The target was an ABM domain-containing protein from Actinomycetes, and the sequence used may represent a single domain of it. The binding site combined a helical segment, neighboring loops and a strand near the C-terminus.

Target sequence: MTVGFVAFHYPGPEHFEEFVGRVRTACEFVRTRPACLTAECWVTADGEAVVTTGRFESAEALKAAFAAARDSGVITERDEREHRPREFFTLLSR

Starting antibody Fv: VH: QVQLVQSGAEVKKPGASVKVSCKAFGYTFTSYDMHWVRQAPGQGLEWVGWIYPKSGTTNYAQKFQGRVTMTRDTSISTAYMELSRLRSDDTAVYYCARLPSIVTDESIWGQGTMVTVSS VL: DIQMTQSPSSVSASVGDRVTIACRASESTSSLLNWYQQRPGKAPQLLIYAVIMLDSGVPSRFSGSGSGTDFTLTINSLQPEDFATYYCQQDQRYPATFGGGTKLEIK

This is the structural model for those sequences.
Amino acid sequence: MTVGFVAFHYPGPEHFEEFVGRVRTACEFVRTRPACLTAECWVTADGEAVVTTGRFESAEALKAAFAAARDSGVITERDEREHRPREFFTLLSR
Amino acid sequence: QVQLVQSGAEVKKPGASVKVSCKAFGYTFTSYDMHWVRQAPGQGLEWVGWIYPKSGTTNYAQKFQGRVTMTRDTSISTAYMELSRLRSDDTAVYYCARLPSIVTDESIWGQGTMVTVSS
Amino acid sequence: DIQMTQSPSSVSASVGDRVTIACRASESTSSLLNWYQQRPGKAPQLLIYAVIMLDSGVPSRFSGSGSGTDFTLTINSLQPEDFATYYCQQDQRYPATFGGGTKLEIK
Repeated sequence: MTVGFVAFHYPGPEHFEEFVGRVRTACEFVRTRPACLTAECWVTADGEAVVTTGRFESAEALKAAFAAARDSGVITERDEREHRPREFFTLLSR
Repeated sequence: QVQLVQSGAEVKKPGASVKVSCKAFGYTFTSYDMHWVRQAPGQGLEWVGWIYPKSGTTNYAQKFQGRVTMTRDTSISTAYMELSRLRSDDTAVYYCARLPSIVTDESIWGQGTMVTVSS
Repeated sequence: DIQMTQSPSSVSASVGDRVTIACRASESTSSLLNWYQQRPGKAPQLLIYAVIMLDSGVPSRFSGSGSGTDFTLTINSLQPEDFATYYCQQDQRYPATFGGGTKLEIK
């Protein structure tokens, strides 16, 4: 069963472009993970958030990819450049 | 293979302090928050706080602010929680845990450390 | 802080029953809600993360649902090993608060 995700990051204005670069690197890593269908980096039109979206063939594949990304250091539990808590949504295909 | 091993049970008098250790095995200690959760006898789970071992950054529940200190030693993959000015209602099992924060995290709990505060 | 309210605090049920446990958050949690099972004398164990996702090895008789502030754990066809205490936990915002627990007892 295909699953998706969307994540919102809220870096401070002084860190925004650097943060976008780091998120793009994380997306490149995630795209190489087994059963990853898509992984994309976006910014909201109002310039307030960096957004990632992705799709995996299964929830197991999604879980494994994020574990690998965290263990490699391309994503982190905390980032001091973020001034608001992240938001994360797992999505089901319709 | 992945596990959290805590220090042994403690008996303390009111007003004393206790320091509980939690050693991580089988995963990258610095990559994940370490949470502390306690459970008084017959009661529910109560979140105490977290430490992020990479930076040493902490966040404590307001109830414990000023009495709890969380630290770590990354060279031995060990987190610590110290609770001061103990009182009888601090009697609880104290767990260290890696809690899910994103869909990819597993929940890993230490075996718990019983802290008894009695006069 | 987001307060988590569980109901009921205890439930008596028989093997084979369907049981539903509710969890309400004081503010919207954006679908980062977990469910744990705790057997007496043991550390809690994750059942469900992200509202609906079963942890590895969790039987399919367990399911989660809900959104916003209202969340539900459902156990279909109770088994003897399911008699335990169940906790919800939001991890959308720190502090990562737990519900008060629901003790599931054999009738």

Binder residues carry the prefix H: or L: for the heavy or light chain, and target residues have none. Numbering is sequential along each chain. All structures and changes in binding described here were predicted by computation, and none was measured.

In the starting complex, H:Tyr32 lay against Arg70 and hydrogen-bonded to Asp71. H:Asp33, H:Trp50, H:Tyr52, H:Ser101 and L:Tyr94 gathered around the oppositely charged pair Glu77 and Arg78. H:Ile102 and H:Val103 rested on Phe88, while the light chain also reached Ala59, Phe89 and Leu92. Each variant was made from the best design so far, termed the incumbent, and compared with it. Mutations were carried forward only when a variant replaced the incumbent.

## Variant 1

H:D33R, in CDR-H1, was computed to be unfavorable. The aspartate had formed a salt bridge with Arg78, although it also lay near the like-charged Glu77. The arginine could not be placed reliably, but losing that bridge and bringing a long cation toward Arg78 plausibly outweighed any attraction to Glu77.

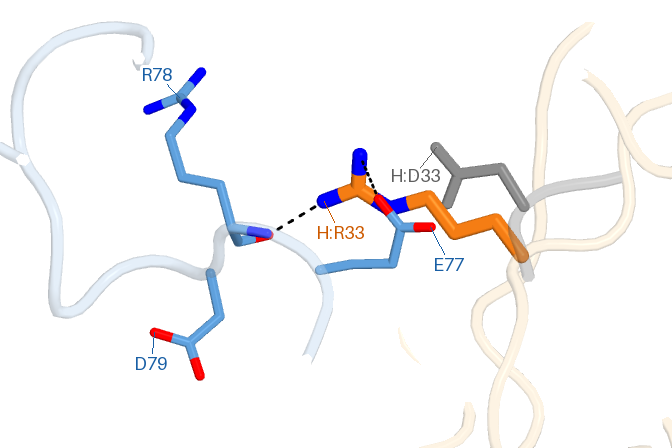
H:D33R, with the old side chain in gray, the new one in orange, and target residues Glu77, Arg78 and Asp79 in blue. These views use one predicted model apiece and draw its polar contacts as dashes; the description keeps to bonds found in a majority of the models.

## Variant 2

Combining H:D105S in CDR-H3 with L:L32V in CDR-L1 left predicted binding essentially unchanged. Unlike the aspartate, H:Ser105 packed against and hydrogen-bonded to Lys63, while the shorter L:Val32 gave up a marginal contact with Phe88. Elsewhere, H:Ser31 gained a hydrogen bond to the Arg70 backbone and L:Met53 left Ala59. Gains and losses may have cancelled, and the incumbent stood.

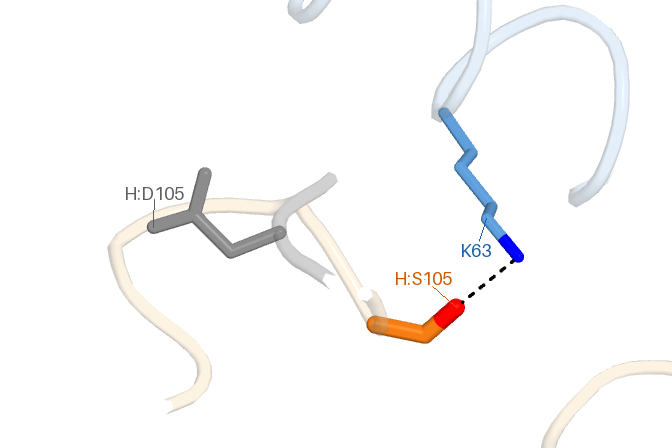
H:D105S beside Lys63, with the old binder superimposed on the new pose.

## Variant 3

H:T28H, H:T104Q and L:L32W together gave a poorer predicted binder. H:Thr28 in CDR-H1 had only grazed Asp71, as L:Leu32 had Phe88, and H:Thr104 in CDR-H3 had no stable partner. All three replacements were larger, so crowding was possible, but no dependable structure emerged to show it.

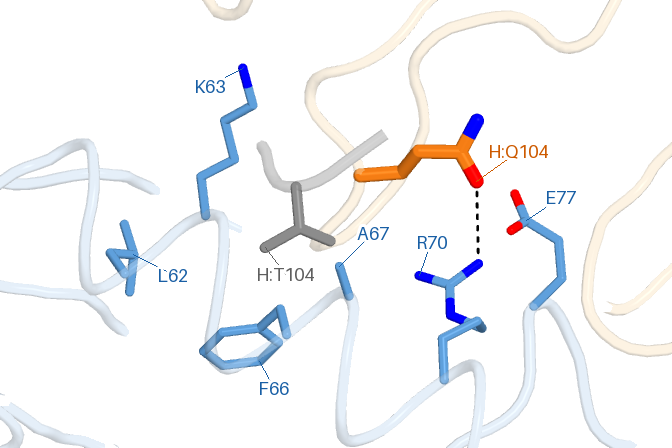
H:T104Q among Leu62, Lys63, Phe66, Ala67, Arg70 and Glu77.

## Variant 4

With H:Y52E in CDR-H2 and L:M53K in CDR-L2, the Fv was less likely to bind, by the model. The tyrosine had lain against Glu77 and Arg78, and the methionine against Ala59. The new arrangement was uncertain. An acid near Glu77 or a charge at a nonpolar contact could each have been costly.

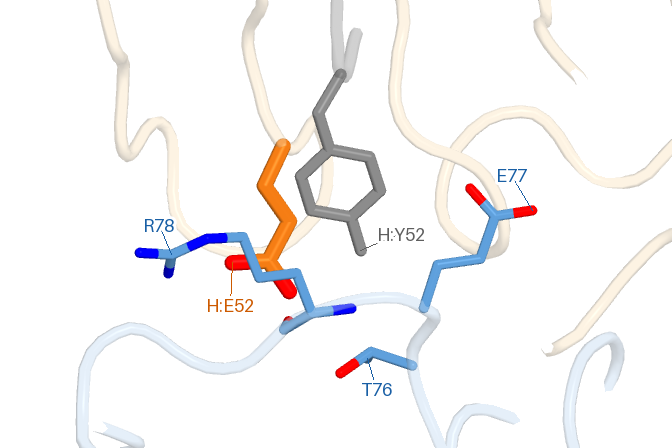
H:Y52E near Thr76, Glu77 and Arg78.

## Variant 5

The single CDR-H3 mutation H:S101N was expected to reduce affinity. The serine had hydrogen-bonded to Glu77, and the mutant complex was poorly defined. Asparagine can also donate hydrogen bonds, so the result suggested that the short reach of serine mattered as well as its polarity.

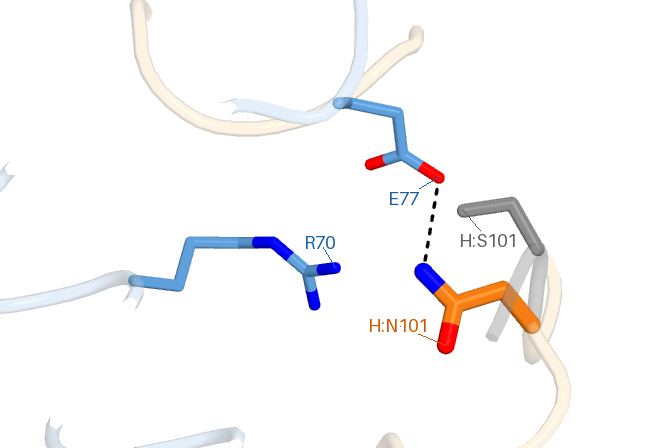
H:S101N with Arg70 and Glu77.

## Variant 6

A variant carrying H:Y32R, H:D105G and L:S30R underperformed in silico. It replaced the CDR-H1 tyrosine that engaged Arg70 and Asp71, a CDR-H3 aspartate without steady contacts, and the CDR-L1 serine lying against Phe89. No binding mode was established, leaving repulsion from Arg70, a looser loop and crowding at Phe89 as possible explanations.

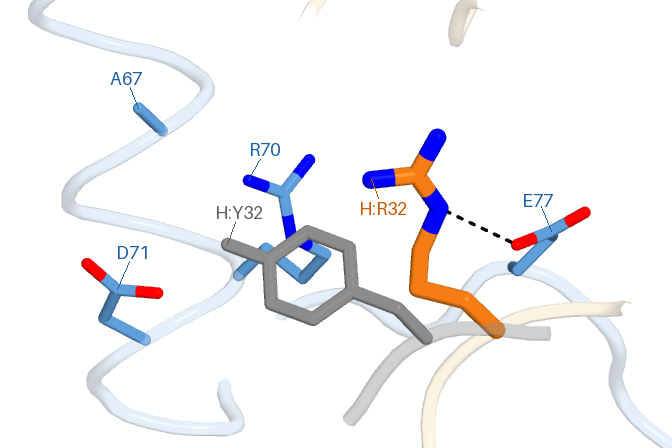
H:Y32R alongside Ala67, Arg70, Asp71 and Glu77.

## Variant 7

The pairing of L:L32F with the framework mutation L:Y49P was computed to be unfavorable. The original residues had merely brushed Phe88 and Lys63, respectively, so lost contacts explained little, and the variant could not be positioned with confidence. Proline, which lacks a backbone amide hydrogen, may have disturbed the strand leading into CDR-L2.

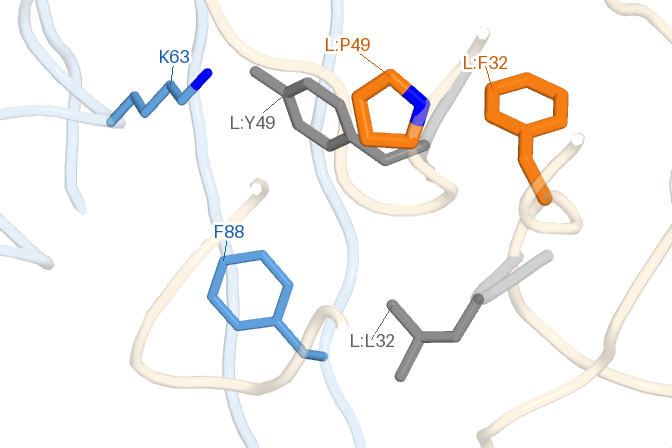
L:Y49P and L:L32F with Lys63 and Phe88, the variant superimposed on the earlier design's pose.

## Variant 8

Introducing H:I102T, L:S31E and L:Y49N produced a poorer predicted binder. H:Ile102 had given CDR-H3 a hydrophobic contact with Phe88, whereas L:Ser31 lightly touched Phe88 and Phe89, and L:Tyr49 skimmed Lys63. Although the new geometry was unresolved, added polarity and charge beside two phenylalanines offered a reasonable explanation.

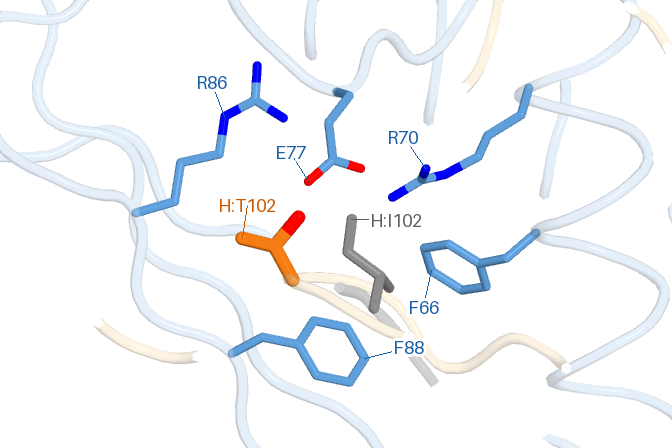
H:I102T amid Phe66, Arg70, Glu77, Arg86 and Phe88.

## Variant 9

H:T104R and L:M53L were together expected to enhance affinity greatly, and this variant became the incumbent. In CDR-H3, H:Arg104 packed against Lys63, where threonine had made no steady contact. In CDR-L2, L:Leu53 also met Lys63, replacing the methionine's contact with Ala59. Both presumably used the hydrocarbon portion of the lysine.

H:Val103 exchanged Phe88 for Ile75, and H:Tyr32 and H:Ser101 gained packing against Glu77. H:Tyr52 lost its contact with Glu77, and H:Tyr32 its bond to Asp71. The benefit may have arisen from this wider adjustment and could not be assigned to either mutation alone.

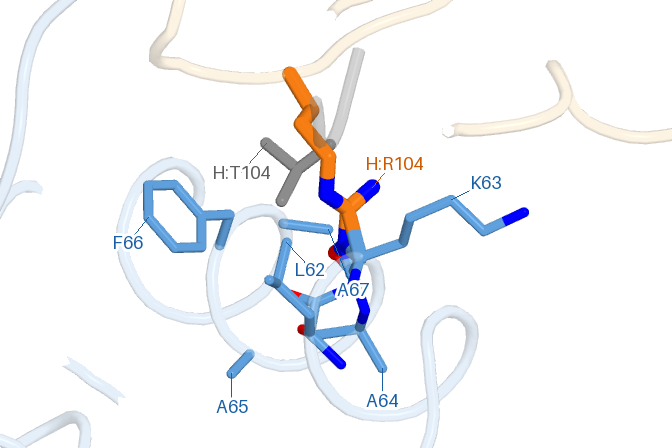
H:T104R beside the target segment from Leu62 to Ala67, including Lys63.

## Variant 10

H:Y52R with L:S30G was computed to be roughly neutral, and neither mutation was kept. Where tyrosine had lain against Arg78, H:Arg52 contacted Glu77 and formed a salt bridge with Glu80. Glycine surrendered the serine's packing along Glu87 to Phe89 and its hydrogen bond to the Phe88 backbone. H:Asp33 and H:Trp50 also lost their interactions with Arg78, while contacts appeared at Phe66, Arg70 and Arg86, apparently an even trade.

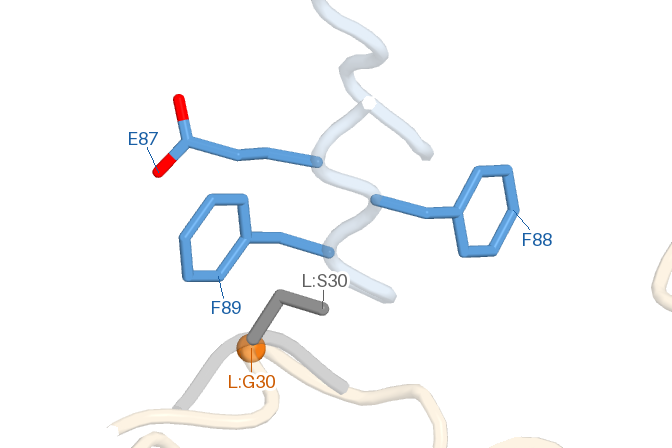
L:S30G next to Glu87, Phe88 and Phe89.

## Variant 11

The variant bearing L:A96Y in CDR-L3 outperformed the incumbent in silico and replaced it. Alanine had made no lasting contact, and tyrosine only just reached Arg86. However, the backbones of L:Asp91 and L:Gln92 gained hydrogen bonds to Arg86, and H:Ile102 met Phe66, while packing of H:Tyr32 on Arg70 and L:Ala50 on Phe88 was lost. The ring probably acted indirectly, perhaps by supporting its loop.

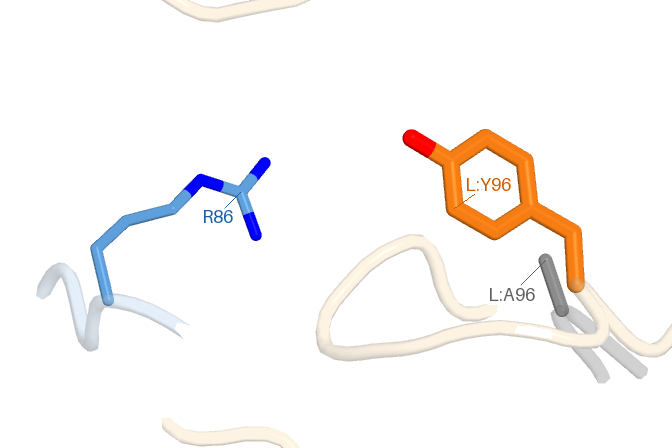
L:A96Y and the target's Arg86.

## Variant 12

H:R104T combined with L:L32E made binding far less likely, by the model. In the incumbent, H:Arg104 now only grazed Arg70 and Glu77, whereas L:Leu32 packed against Phe88. A carboxylate beside that ring seemed the likelier cause, but the paired change and the lack of a trustworthy structure left this open.

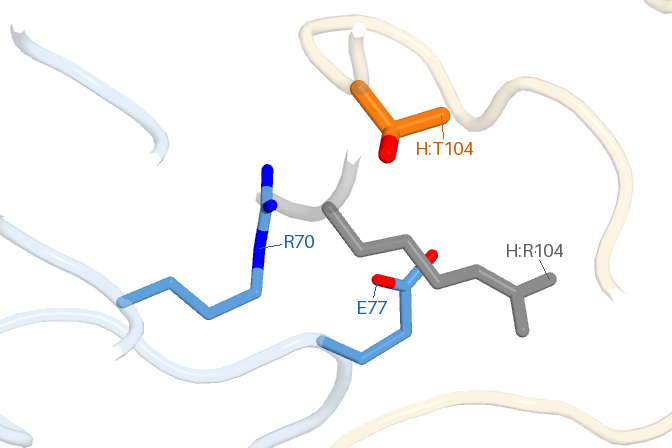
H:R104T near Arg70 and Glu77.

## Variant 13

On its own, L:L32E was computed to be strongly unfavorable. Glutamate kept only a trace of the leucine's contact with Phe88, and the binder shifted. H:Ile102 left Phe66, H:Val103 left Ile75 and L:Ser30 left Glu87, while CDR-H1 gained contacts with Arg70 and Asp71. This mutation could thus account for the preceding result, probably because a charged group is a poor partner for an aromatic, nonpolar surface.

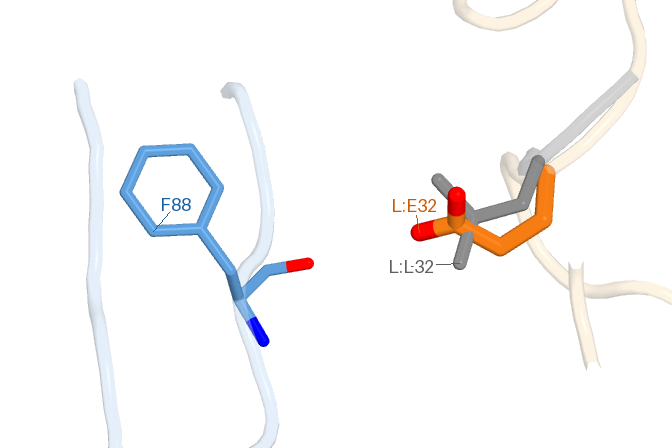
L:L32E beside Phe88, with the old binder overlaid on the new pose.

## Variant 14

H:S101N, H:V103Q and L:S30W yielded a much poorer predicted binder. H:Ser101 had lightly touched Glu77, H:Val103 had rested on Ile75 and Glu77, and L:Ser30 had contacted Glu87 and Phe89 while bonding to the Phe88 backbone. No convincing complex was obtained. Three larger side chains may have fitted badly, and H:S101N had already been unfavorable alone.

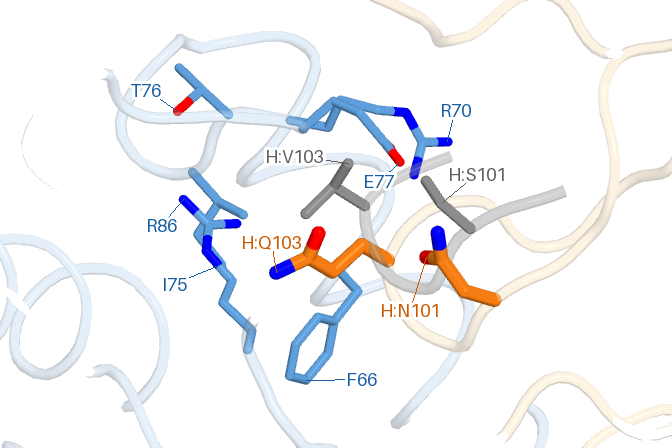
H:V103Q and H:S101N with Phe66, Arg70, Ile75, Thr76, Glu77 and Arg86.

## Variant 15

L:Y96P was expected to reduce affinity sharply. The tyrosine's slight contact with Arg86 hardly explained so large an effect, and the proline variant had no well-defined placement. Removing the ring while constraining the backbone may have changed the shape of CDR-L3, consistent with a supporting role for this position.

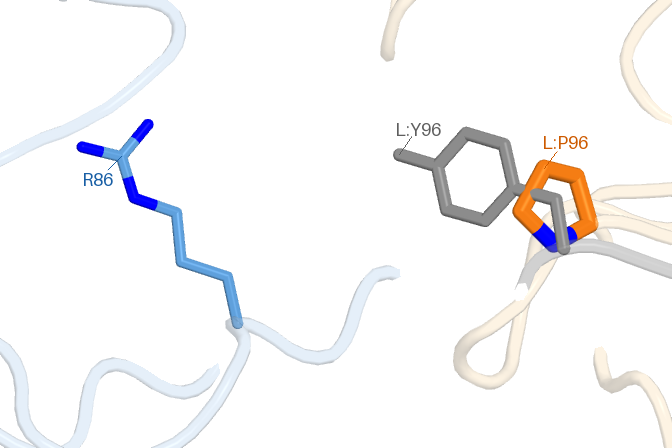
L:Y96P shown with Arg86.

## Variant 16

The combination of H:V103Q, L:L32F and L:A50Y underperformed by a wide margin in silico. As the binder shifted, H:Gln103 traded the valine's contacts with Ile75 and Glu77 for Phe66, Phe88 and a hydrogen bond to Arg70. L:Phe32 met Phe89 instead of Phe88, and in CDR-L2, L:Tyr50 packed against Thr90 where the alanine backbone had hydrogen-bonded to it. H:Ile102 lost Phe66, and L:Ser30 lost its bond to Phe88. The larger residues found partners, but seemingly displaced a better arrangement.

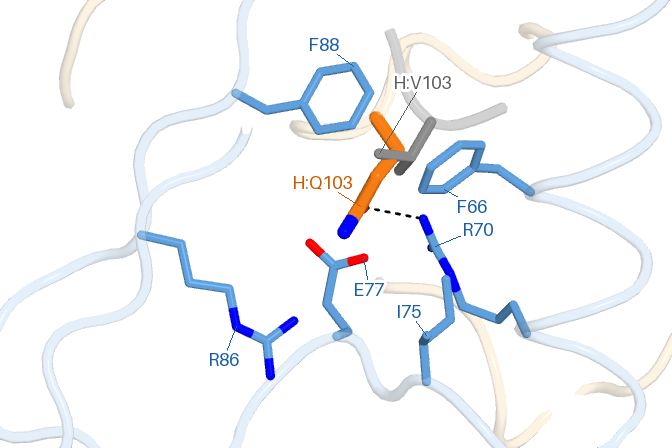
H:V103Q among Phe66, Arg70, Ile75, Glu77, Arg86 and Phe88, with the old binder aligned to the new pose.

## Variant 17

H:D33E, H:R104T and H:D105P gave a better predicted binder, which became the incumbent. H:Thr104 packed against Arg70 and hydrogen-bonded to Glu77, both of which the arginine had only brushed. H:Pro105 lightly touched Arg70 where aspartate had no steady contact, and H:Glu106 gained a salt bridge to Arg70. H:Glu33 made no stable contact, losing both the bridge to Arg78 and the close approach to Glu77. Relieved repulsion or a stiffer CDR-H3 may have helped, but no mutation was isolated.

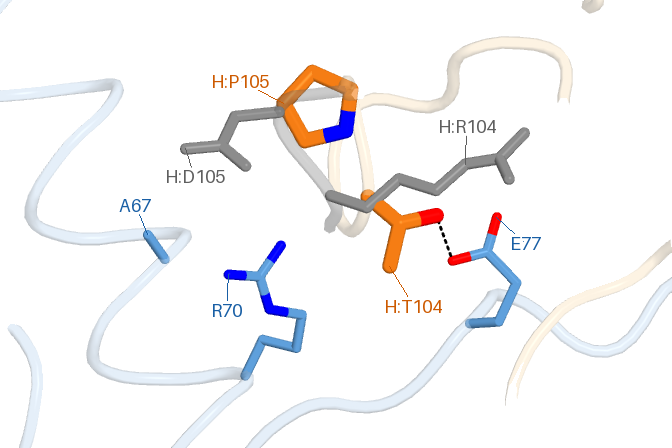
H:R104T and H:D105P with Ala67, Arg70 and Glu77.

## The resulting interface

Variant 17 was the best design overall and a far better predicted binder than the start, with a confidently modelled interface. It retained H:D33E, H:D105P, L:M53L and L:A96Y, with H:Thr104 restored.

Final Fv: VH: QVQLVQSGAEVKKPGASVKVSCKAFGYTFTSYEMHWVRQAPGQGLEWVGWIYPKSGTTNYAQKFQGRVTMTRDTSISTAYMELSRLRSDDTAVYYCARLPSIVTPESIWGQGTMVTVSS VL: DIQMTQSPSSVSASVGDRVTIACRASESTSSLLNWYQQRPGKAPQLLIYAVILLDSGVPSRFSGSGSGTDFTLTINSLQPEDFATYYCQQDQRYPYTFGGGTKLEIK

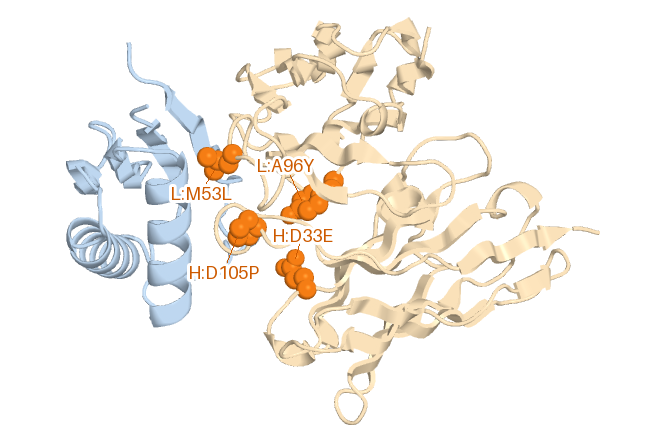
The whole final complex, with the target in pale blue, the binder in pale orange and side chains that differ from the start as orange spheres.

The predictions favored compact CDR-H3 side chains across the target's helix and adjoining loop. H:Ser101 and H:Thr104 offered hydroxyls to Glu77, aliphatic H:Ile102 covered Phe66 and Phe88, and H:Val103 lay against Arg70 and Ile75 to Glu77. Acidic H:Glu106 complemented Arg70. H:Glu33 and H:Pro105 were supported only as part of a combination.

In the light chain, the favored design kept small residues at L:Ser30, L:Ser31 and L:Ala50, which hydrogen-bonded along the strand at Phe88 and Thr90. Aliphatic side chains flanked them, with L:Leu32 on Phe88, L:Ile52 on Thr90 and Leu92, and L:Leu53 joining L:Tyr49 on Lys63. Aromatic L:Tyr96 was preferred to alanine or proline in CDR-L3, the loop that met Pro85 and Arg86.

The clearest changes to avoid, each predicted to be unfavorable alone, were those to H:Arg33, H:Asn101, L:Glu32 and L:Pro96. Combined mutations also argued, less directly, against bulky residues facing the strand and polar replacements for H:Ile102 or H:Val103. Overall, the predictions favored modestly sized nonpolar side chains around Phe66 and Phe88, bordered by well-placed polar partners for Arg70, Glu77 and the strand backbone.